The binder covered a helical surface of a DUF4296 domain-containing protein from a Flavobacteriales bacterium, where aromatic and aliphatic side chains lay among charged and polar ones. Every structure described here was modelled, and each mutation's effect on binding was computed rather than measured.

The target sequence was: MTAHSVRPFRMLAAVLALVVWVSCGGTDEPPPDILPRDRFTEVLLQAQLIEARMNHELVIEQRTDSPIEAYYEAMFKEQDVTREQFERTFRWYSERPERLKAVYEDVLTELSRRKEEVIHQDAP

The starting design, a minibinder of 71 residues, was: MNIVVRLRRFLANKIVGDFRDGKYSKESALEALKGIYELAIEALEEDGDLESAEILKREFERRLRDVREAP

Each trial placed mutations in the best binder so far, called the parent.

Trial 1 combined I3P in the binder's first helix with G35V in its second, and ranked far better than the start. The starting design could not be placed reliably on the target, so there were no earlier contacts to compare. V35 now sat against target P97, L100 and K101, while P3 only grazed target Q48 and L111. Valine offers a nonpolar surface that glycine lacks, which plausibly helped seat the helix, but the trial did not separate the mutations. Both were carried forward.

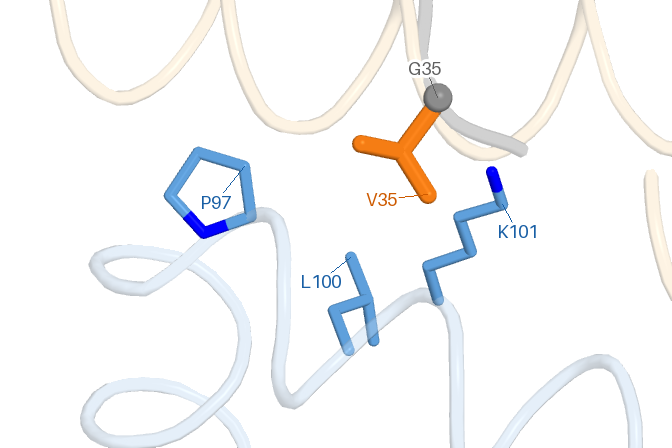
G35V beside target P97, L100 and K101, with the old side chain in gray, the new one in orange and target residues in blue. These views use one predicted model apiece and draw its polar contacts as dashes; only those that persist from model to model count as bonds in the text.

Trial 2, R8A in the first helix, was computed to be favorable and was kept. Arginine and alanine alike lay at the very edge of contact with target Y104. Elsewhere, the backbone of binder I36 gained a hydrogen bond to that tyrosine, and I36 lost its packing against target L100. The benefit may have been indirect, through alanine's preference for helices or a small shift in seating.

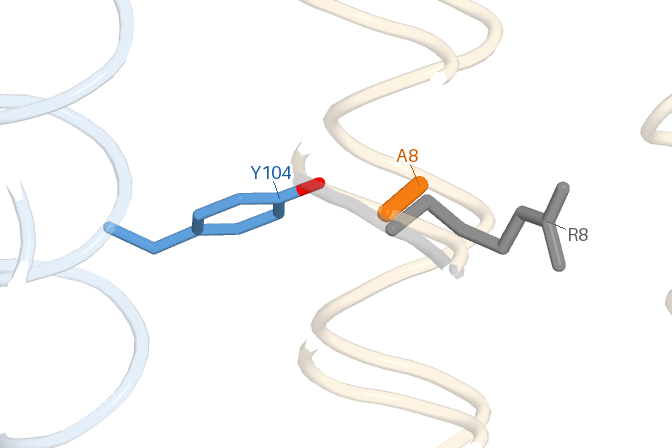
R8A shown with target Y104.

Trial 3 paired R6V with K14M, both in the first helix, and ranked worse. R6 had rested on target E51 and A52, whereas valine reached only E51. Methionine preserved the lysine's packing against target F86 and F90 but could not form its salt bridge with E87. Binder D18 traded an approach to the like-charged target E87 for a salt bridge with R91, and binder F10 gained packing, but the I36 backbone hydrogen bond disappeared. These mixed changes did not single out a cause, and the parent stood.

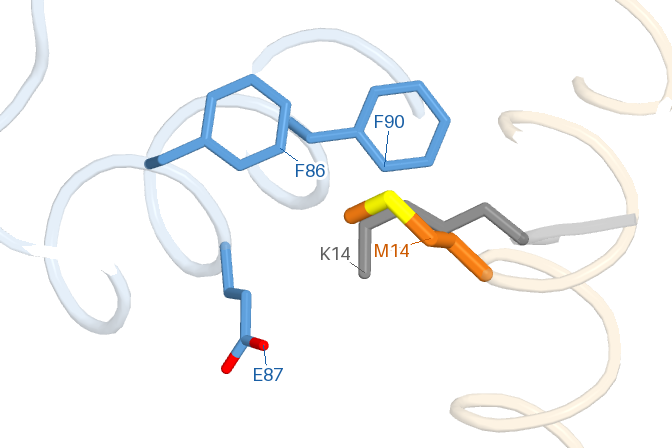
K14M shown with target F86, E87 and F90.

In trial 4, A40S in the second helix was predicted to be helpful. Alanine had scarcely reached target Y104, but serine formed a hydrogen bond with it, while the bond from the binder's I36 backbone was lost. A small hydroxyl-bearing side chain seemed a good partner for the tyrosine in that space. Binder F10 and I36 also gained packing on target Y72 and L100, respectively, although binder L7 left target V107. This variant became the parent.

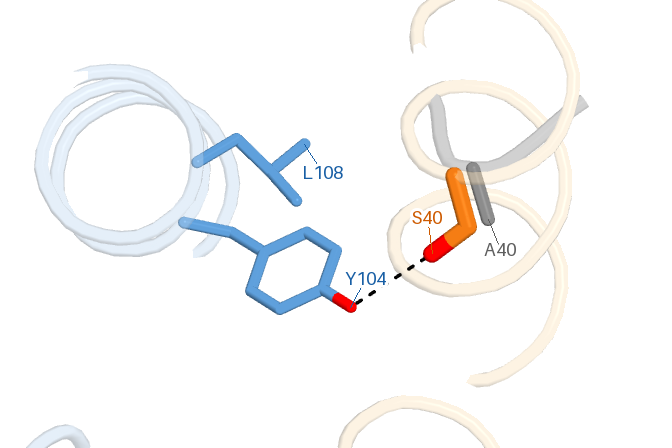
A40S shown with target Y104 and L108.

Trial 5 introduced K23Q in the loop between the two helices and A32K in the second helix, and was expected to give a far weaker binder. Position 23 stayed peripheral, with lysine skimming target R91 and E95 and glutamine only R91. K32 still lay against target S94, as alanine had, but binder Y24 lost its hydrogen bond to S94 and its packing on S94 and E95. The long lysine may have crowded the loop away, though either mutation could have contributed. Neither was kept.

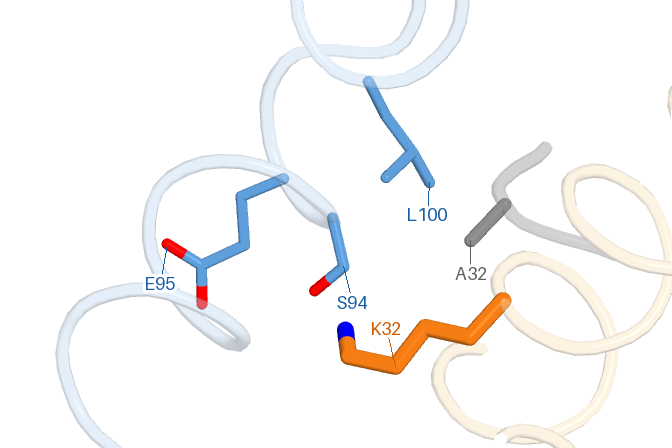
A32K shown with target S94, E95 and L100.

Trial 6 combined K23Q with L39V in the second helix, and ranked about level with the parent, which was retained. Here glutamine hydrogen-bonded to target R91, including through the backbone, but bonds at an exposed edge often add little because they replace bonds to water. Valine met the same target residues as leucine: K101, Y104 and E105. The tolerance of K23Q in this pair pointed toward A32K as the trouble in trial 5.

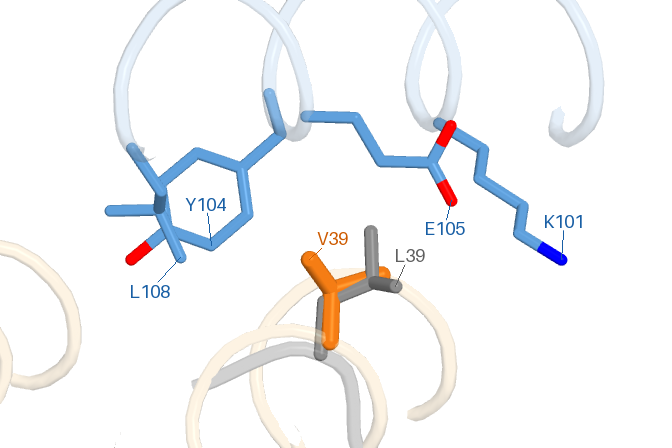
L39V shown with target K101, Y104, E105 and L108.

Y24F in the loop and S28N in the second helix, tested together in trial 7, were predicted to be harmless but no improvement, and were not adopted. Phenylalanine gave up the tyrosine's hydrogen bond to target S94, kept its packing on R91, S94 and E95, and added F90. N28 settled against target E95, which serine had only brushed. Either the Y24 hydroxyl mattered little or the added packing made up for it.

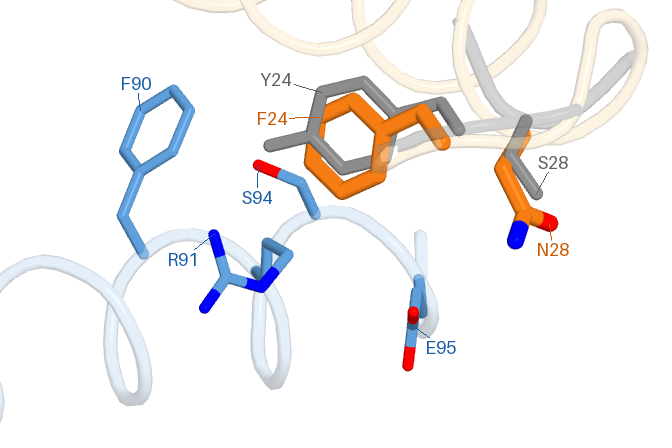
Y24F and S28N shown with target F90, R91, S94 and E95.

Trial 8 tested K14M alone, and was computed to be neutral. The salt bridge with target E87 gave way to packing against it, and contact with target F86 and F90 persisted. This suggested that lysine's hydrocarbon stem did much of its work, although new bonds elsewhere, from binder P3 to target Q48 and binder R6 to target E51, may have compensated. On this parent, K14M did not reproduce the decline in trial 3. The lysine stayed.

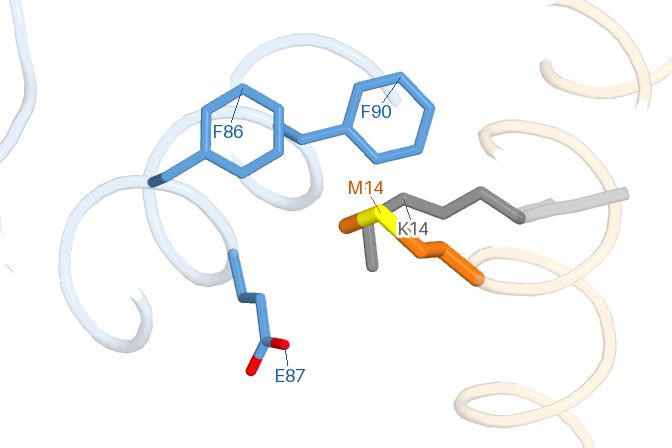
K14M beside target F86, E87 and F90.

Trial 9, F10Y in the first helix, left the ranking essentially unchanged. Phenylalanine had contacted target A47, E51 and Y72, and tyrosine held on to only Y72. New contacts from binder M1 and R6 to target N55, and from binder L11 to target L44, perhaps offset that loss. The parent kept phenylalanine.

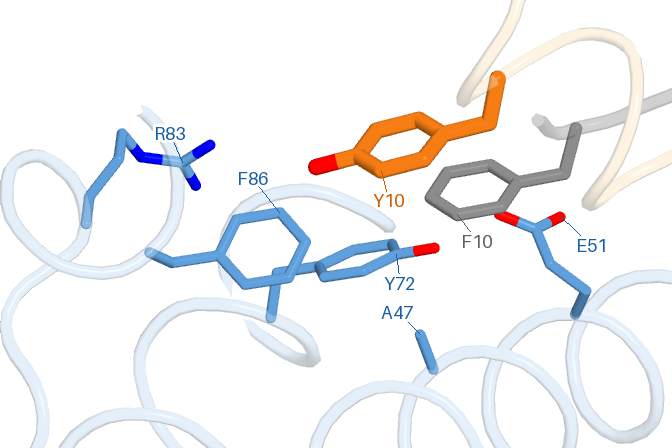
F10Y shown with target A47, E51 and Y72.

In trial 10, I36M in the second helix was computed to be unfavorable and was dropped. Isoleucine had spanned target L100 and Y104, whereas methionine touched only Y104. The branched, less flexible side chain probably filled this hydrophobic spot better than a longer, linear one.

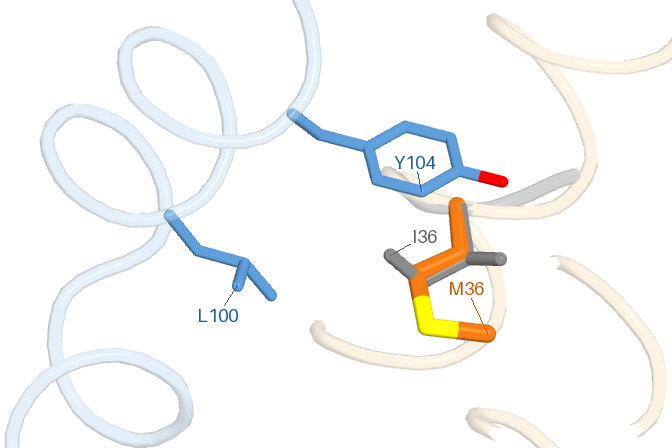
I36M shown with target L100 and Y104.

Trial 11 made L7M in the first helix, with no appreciable change in predicted binding. Methionine retained the leucine's contacts with target Q48 and Y104 and extended to V107. Binder A43 gained contact with target L108, while binder F10 lost target Y72. The extra reach apparently brought no net benefit, and leucine remained.

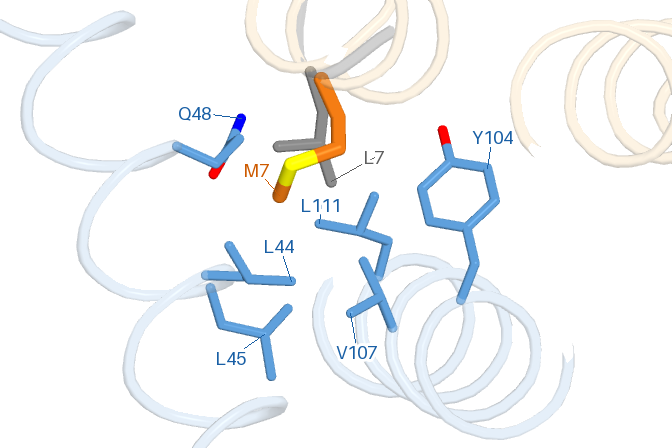
L7M shown with target Q48, Y104 and V107.

Trial 12, L39W, was predicted to be harmful. Tryptophan lay against target K101, Y104 and E105 just as leucine had, but binder R6, F10 and I36 lost their packing on target E51, Y72 and L100, respectively. Losses across both helices suggested that the bulky ring disturbed the fit of the whole binder. It was not kept.

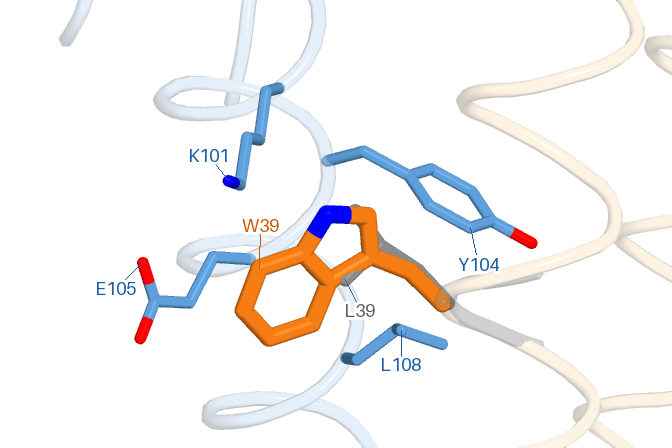
L39W shown with target K101, Y104, E105 and L108.

L39V on its own, in trial 13, ranked about the same as the parent and did not replace it. Valine again preserved the contacts with target K101, Y104 and E105, though binder D47 lost its salt bridge with target K115. Position 39 thus seemed to accept a smaller aliphatic residue more readily than a large aromatic one. Read alongside trial 6, this also implied that K23Q was close to neutral.

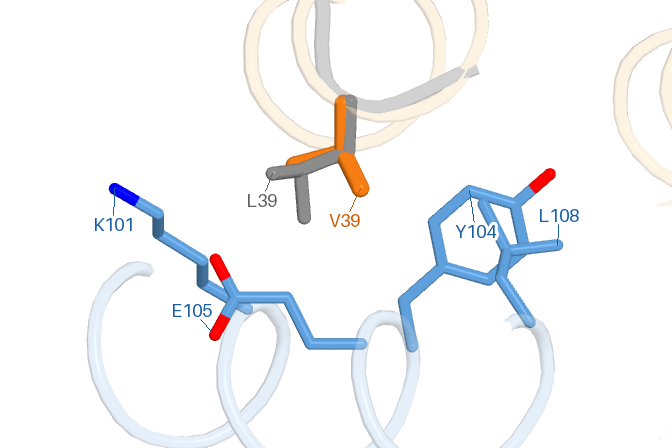
L39V beside target K101, Y104, E105 and L108.

Trial 14, A32M, was expected to give a weaker binder. Methionine kept the alanine's contact with target S94 and reached L100 as well, but its neighbors paid for it. Binder Y24 lost its hydrogen bond to target S94, V35 came off target P97, and I36 came off target L100. As with lysine, a long side chain here appeared to obstruct a close approach. Alanine was retained.

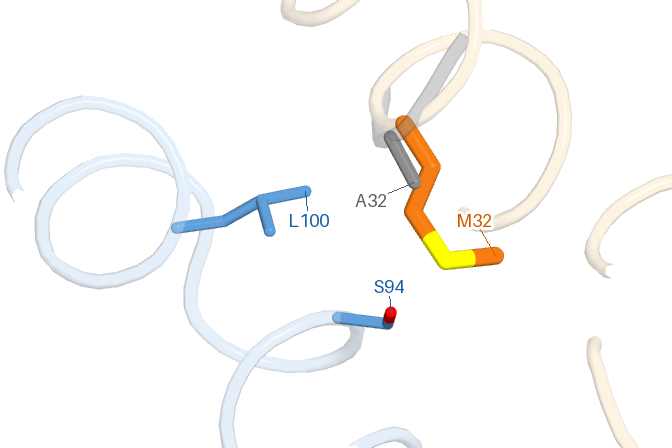
A32M shown with target S94 and L100.

Trial 15 changed the beginning of the first helix with P3L and V4M, and ranked worse. Proline had made only glancing contact with target Q48, and leucine lay against target A52 instead. Methionine, like valine, met target L108. Binder R6 lost target A52, possibly displaced by the leucine, and binder I36 lost target L100. The cost could not be assigned to either mutation, and both were dropped.

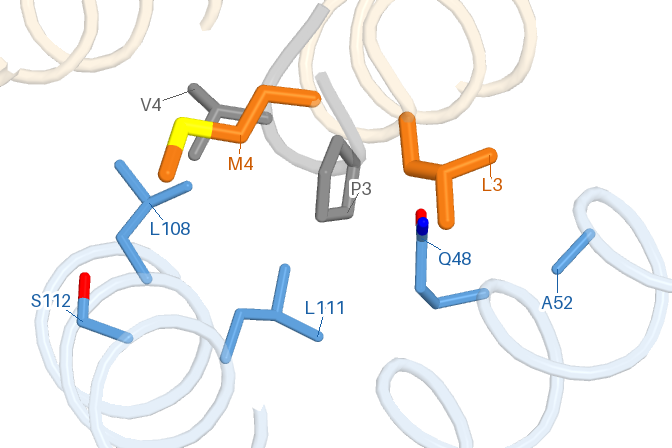
P3L and V4M shown with target Q48, A52, L108 and L111.

Trial 16 combined R6V with Y24I, and was computed to be favorable. This time valine preserved the arginine's packing on both target E51 and A52. Isoleucine stayed against target R91 and S94, without the tyrosine's hydrogen bond to S94 or its contact with E95. Binder S28 now packed against target E95, and binder A43 against target L108. The more compact side chains may have let the second helix settle closer, but neither was tested alone, and R6V had also been part of the unfavorable pair in trial 3. Both mutations were carried forward.

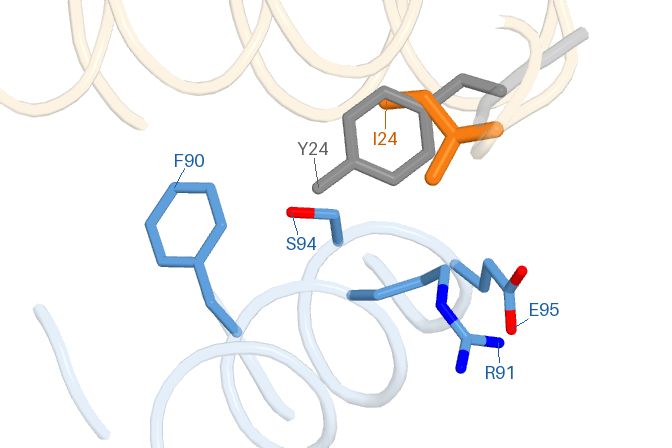
Y24I shown with target F90, R91, S94 and E95.

Trial 17 added F10Y and A32W to that parent, and was predicted to be harmful. Tyrosine kept the phenylalanine's contacts with target A47, E51 and Y72. Tryptophan extended beyond alanine's partner, target S94, to F90 and L100, while binder V35 lost target P97 and binder S28 shifted from target E95 to S94. Since F10Y had been neutral on the previous parent, bulk at position 32 was the likelier cause. Neither mutation was kept.

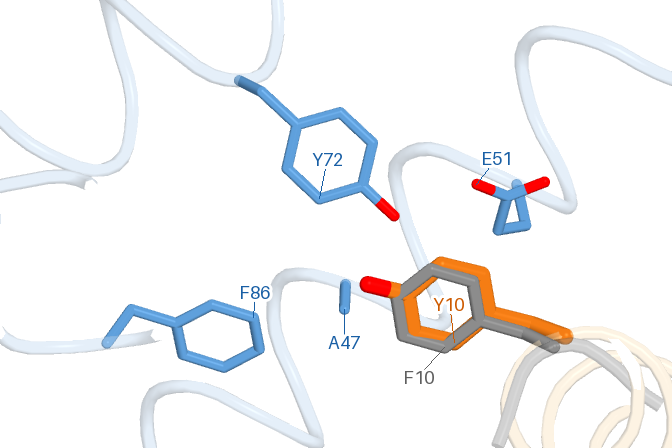
F10Y shown with target A47, E51, Y72 and F86.

The best design overall came from trial 16 and carried I3P, R6V, R8A, Y24I, G35V and A40S. It ranked far better than the start, and its interface was predicted with confidence.

Its sequence was: MNPVVVLARFLANKIVGDFRDGKISKESALEALKVIYELSIEALEEDGDLESAEILKREFERRLRDVREAP

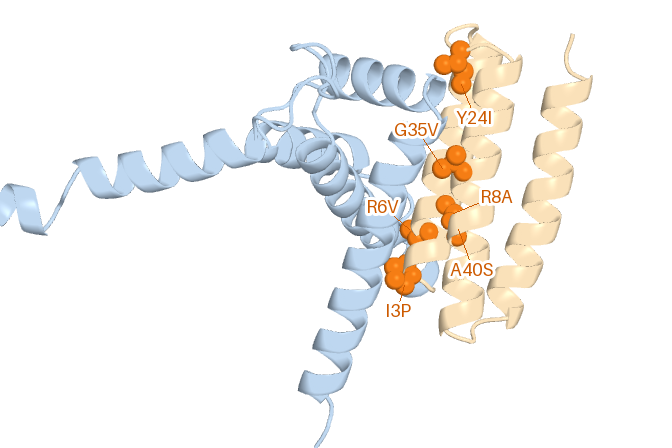
The whole final complex, with the target in pale blue, the binder in pale orange and the side chains that differ from the start as orange spheres.

Against this target, the predictions favored two helices presenting a largely nonpolar face. On the first, binder L7 and L11 met target Y104, L11 and I15 met target F90, and an aromatic ring at position 10 lay against target A47, E51 and Y72. Position 14 accepted lysine or methionine, either of which laid a long side chain across target F86 and F90. Compact branched residues at binder positions 6 and 24 were favored as a pair. On the second helix, the preferred design had valine at 35 against target P97, L100 and K101, and surrounded target Y104 with isoleucine at 36, a modest aliphatic residue at 39 and a hydrogen-bonding serine at 40.

The predictions disfavored methionine at binder position 36, tryptophan at 39, and the pairs P3L with V4M and R6V with K14M. Most consistently, they favored keeping alanine at position 32, opposite target S94: every variant with a larger residue there ranked worse, even when that residue touched more of the target.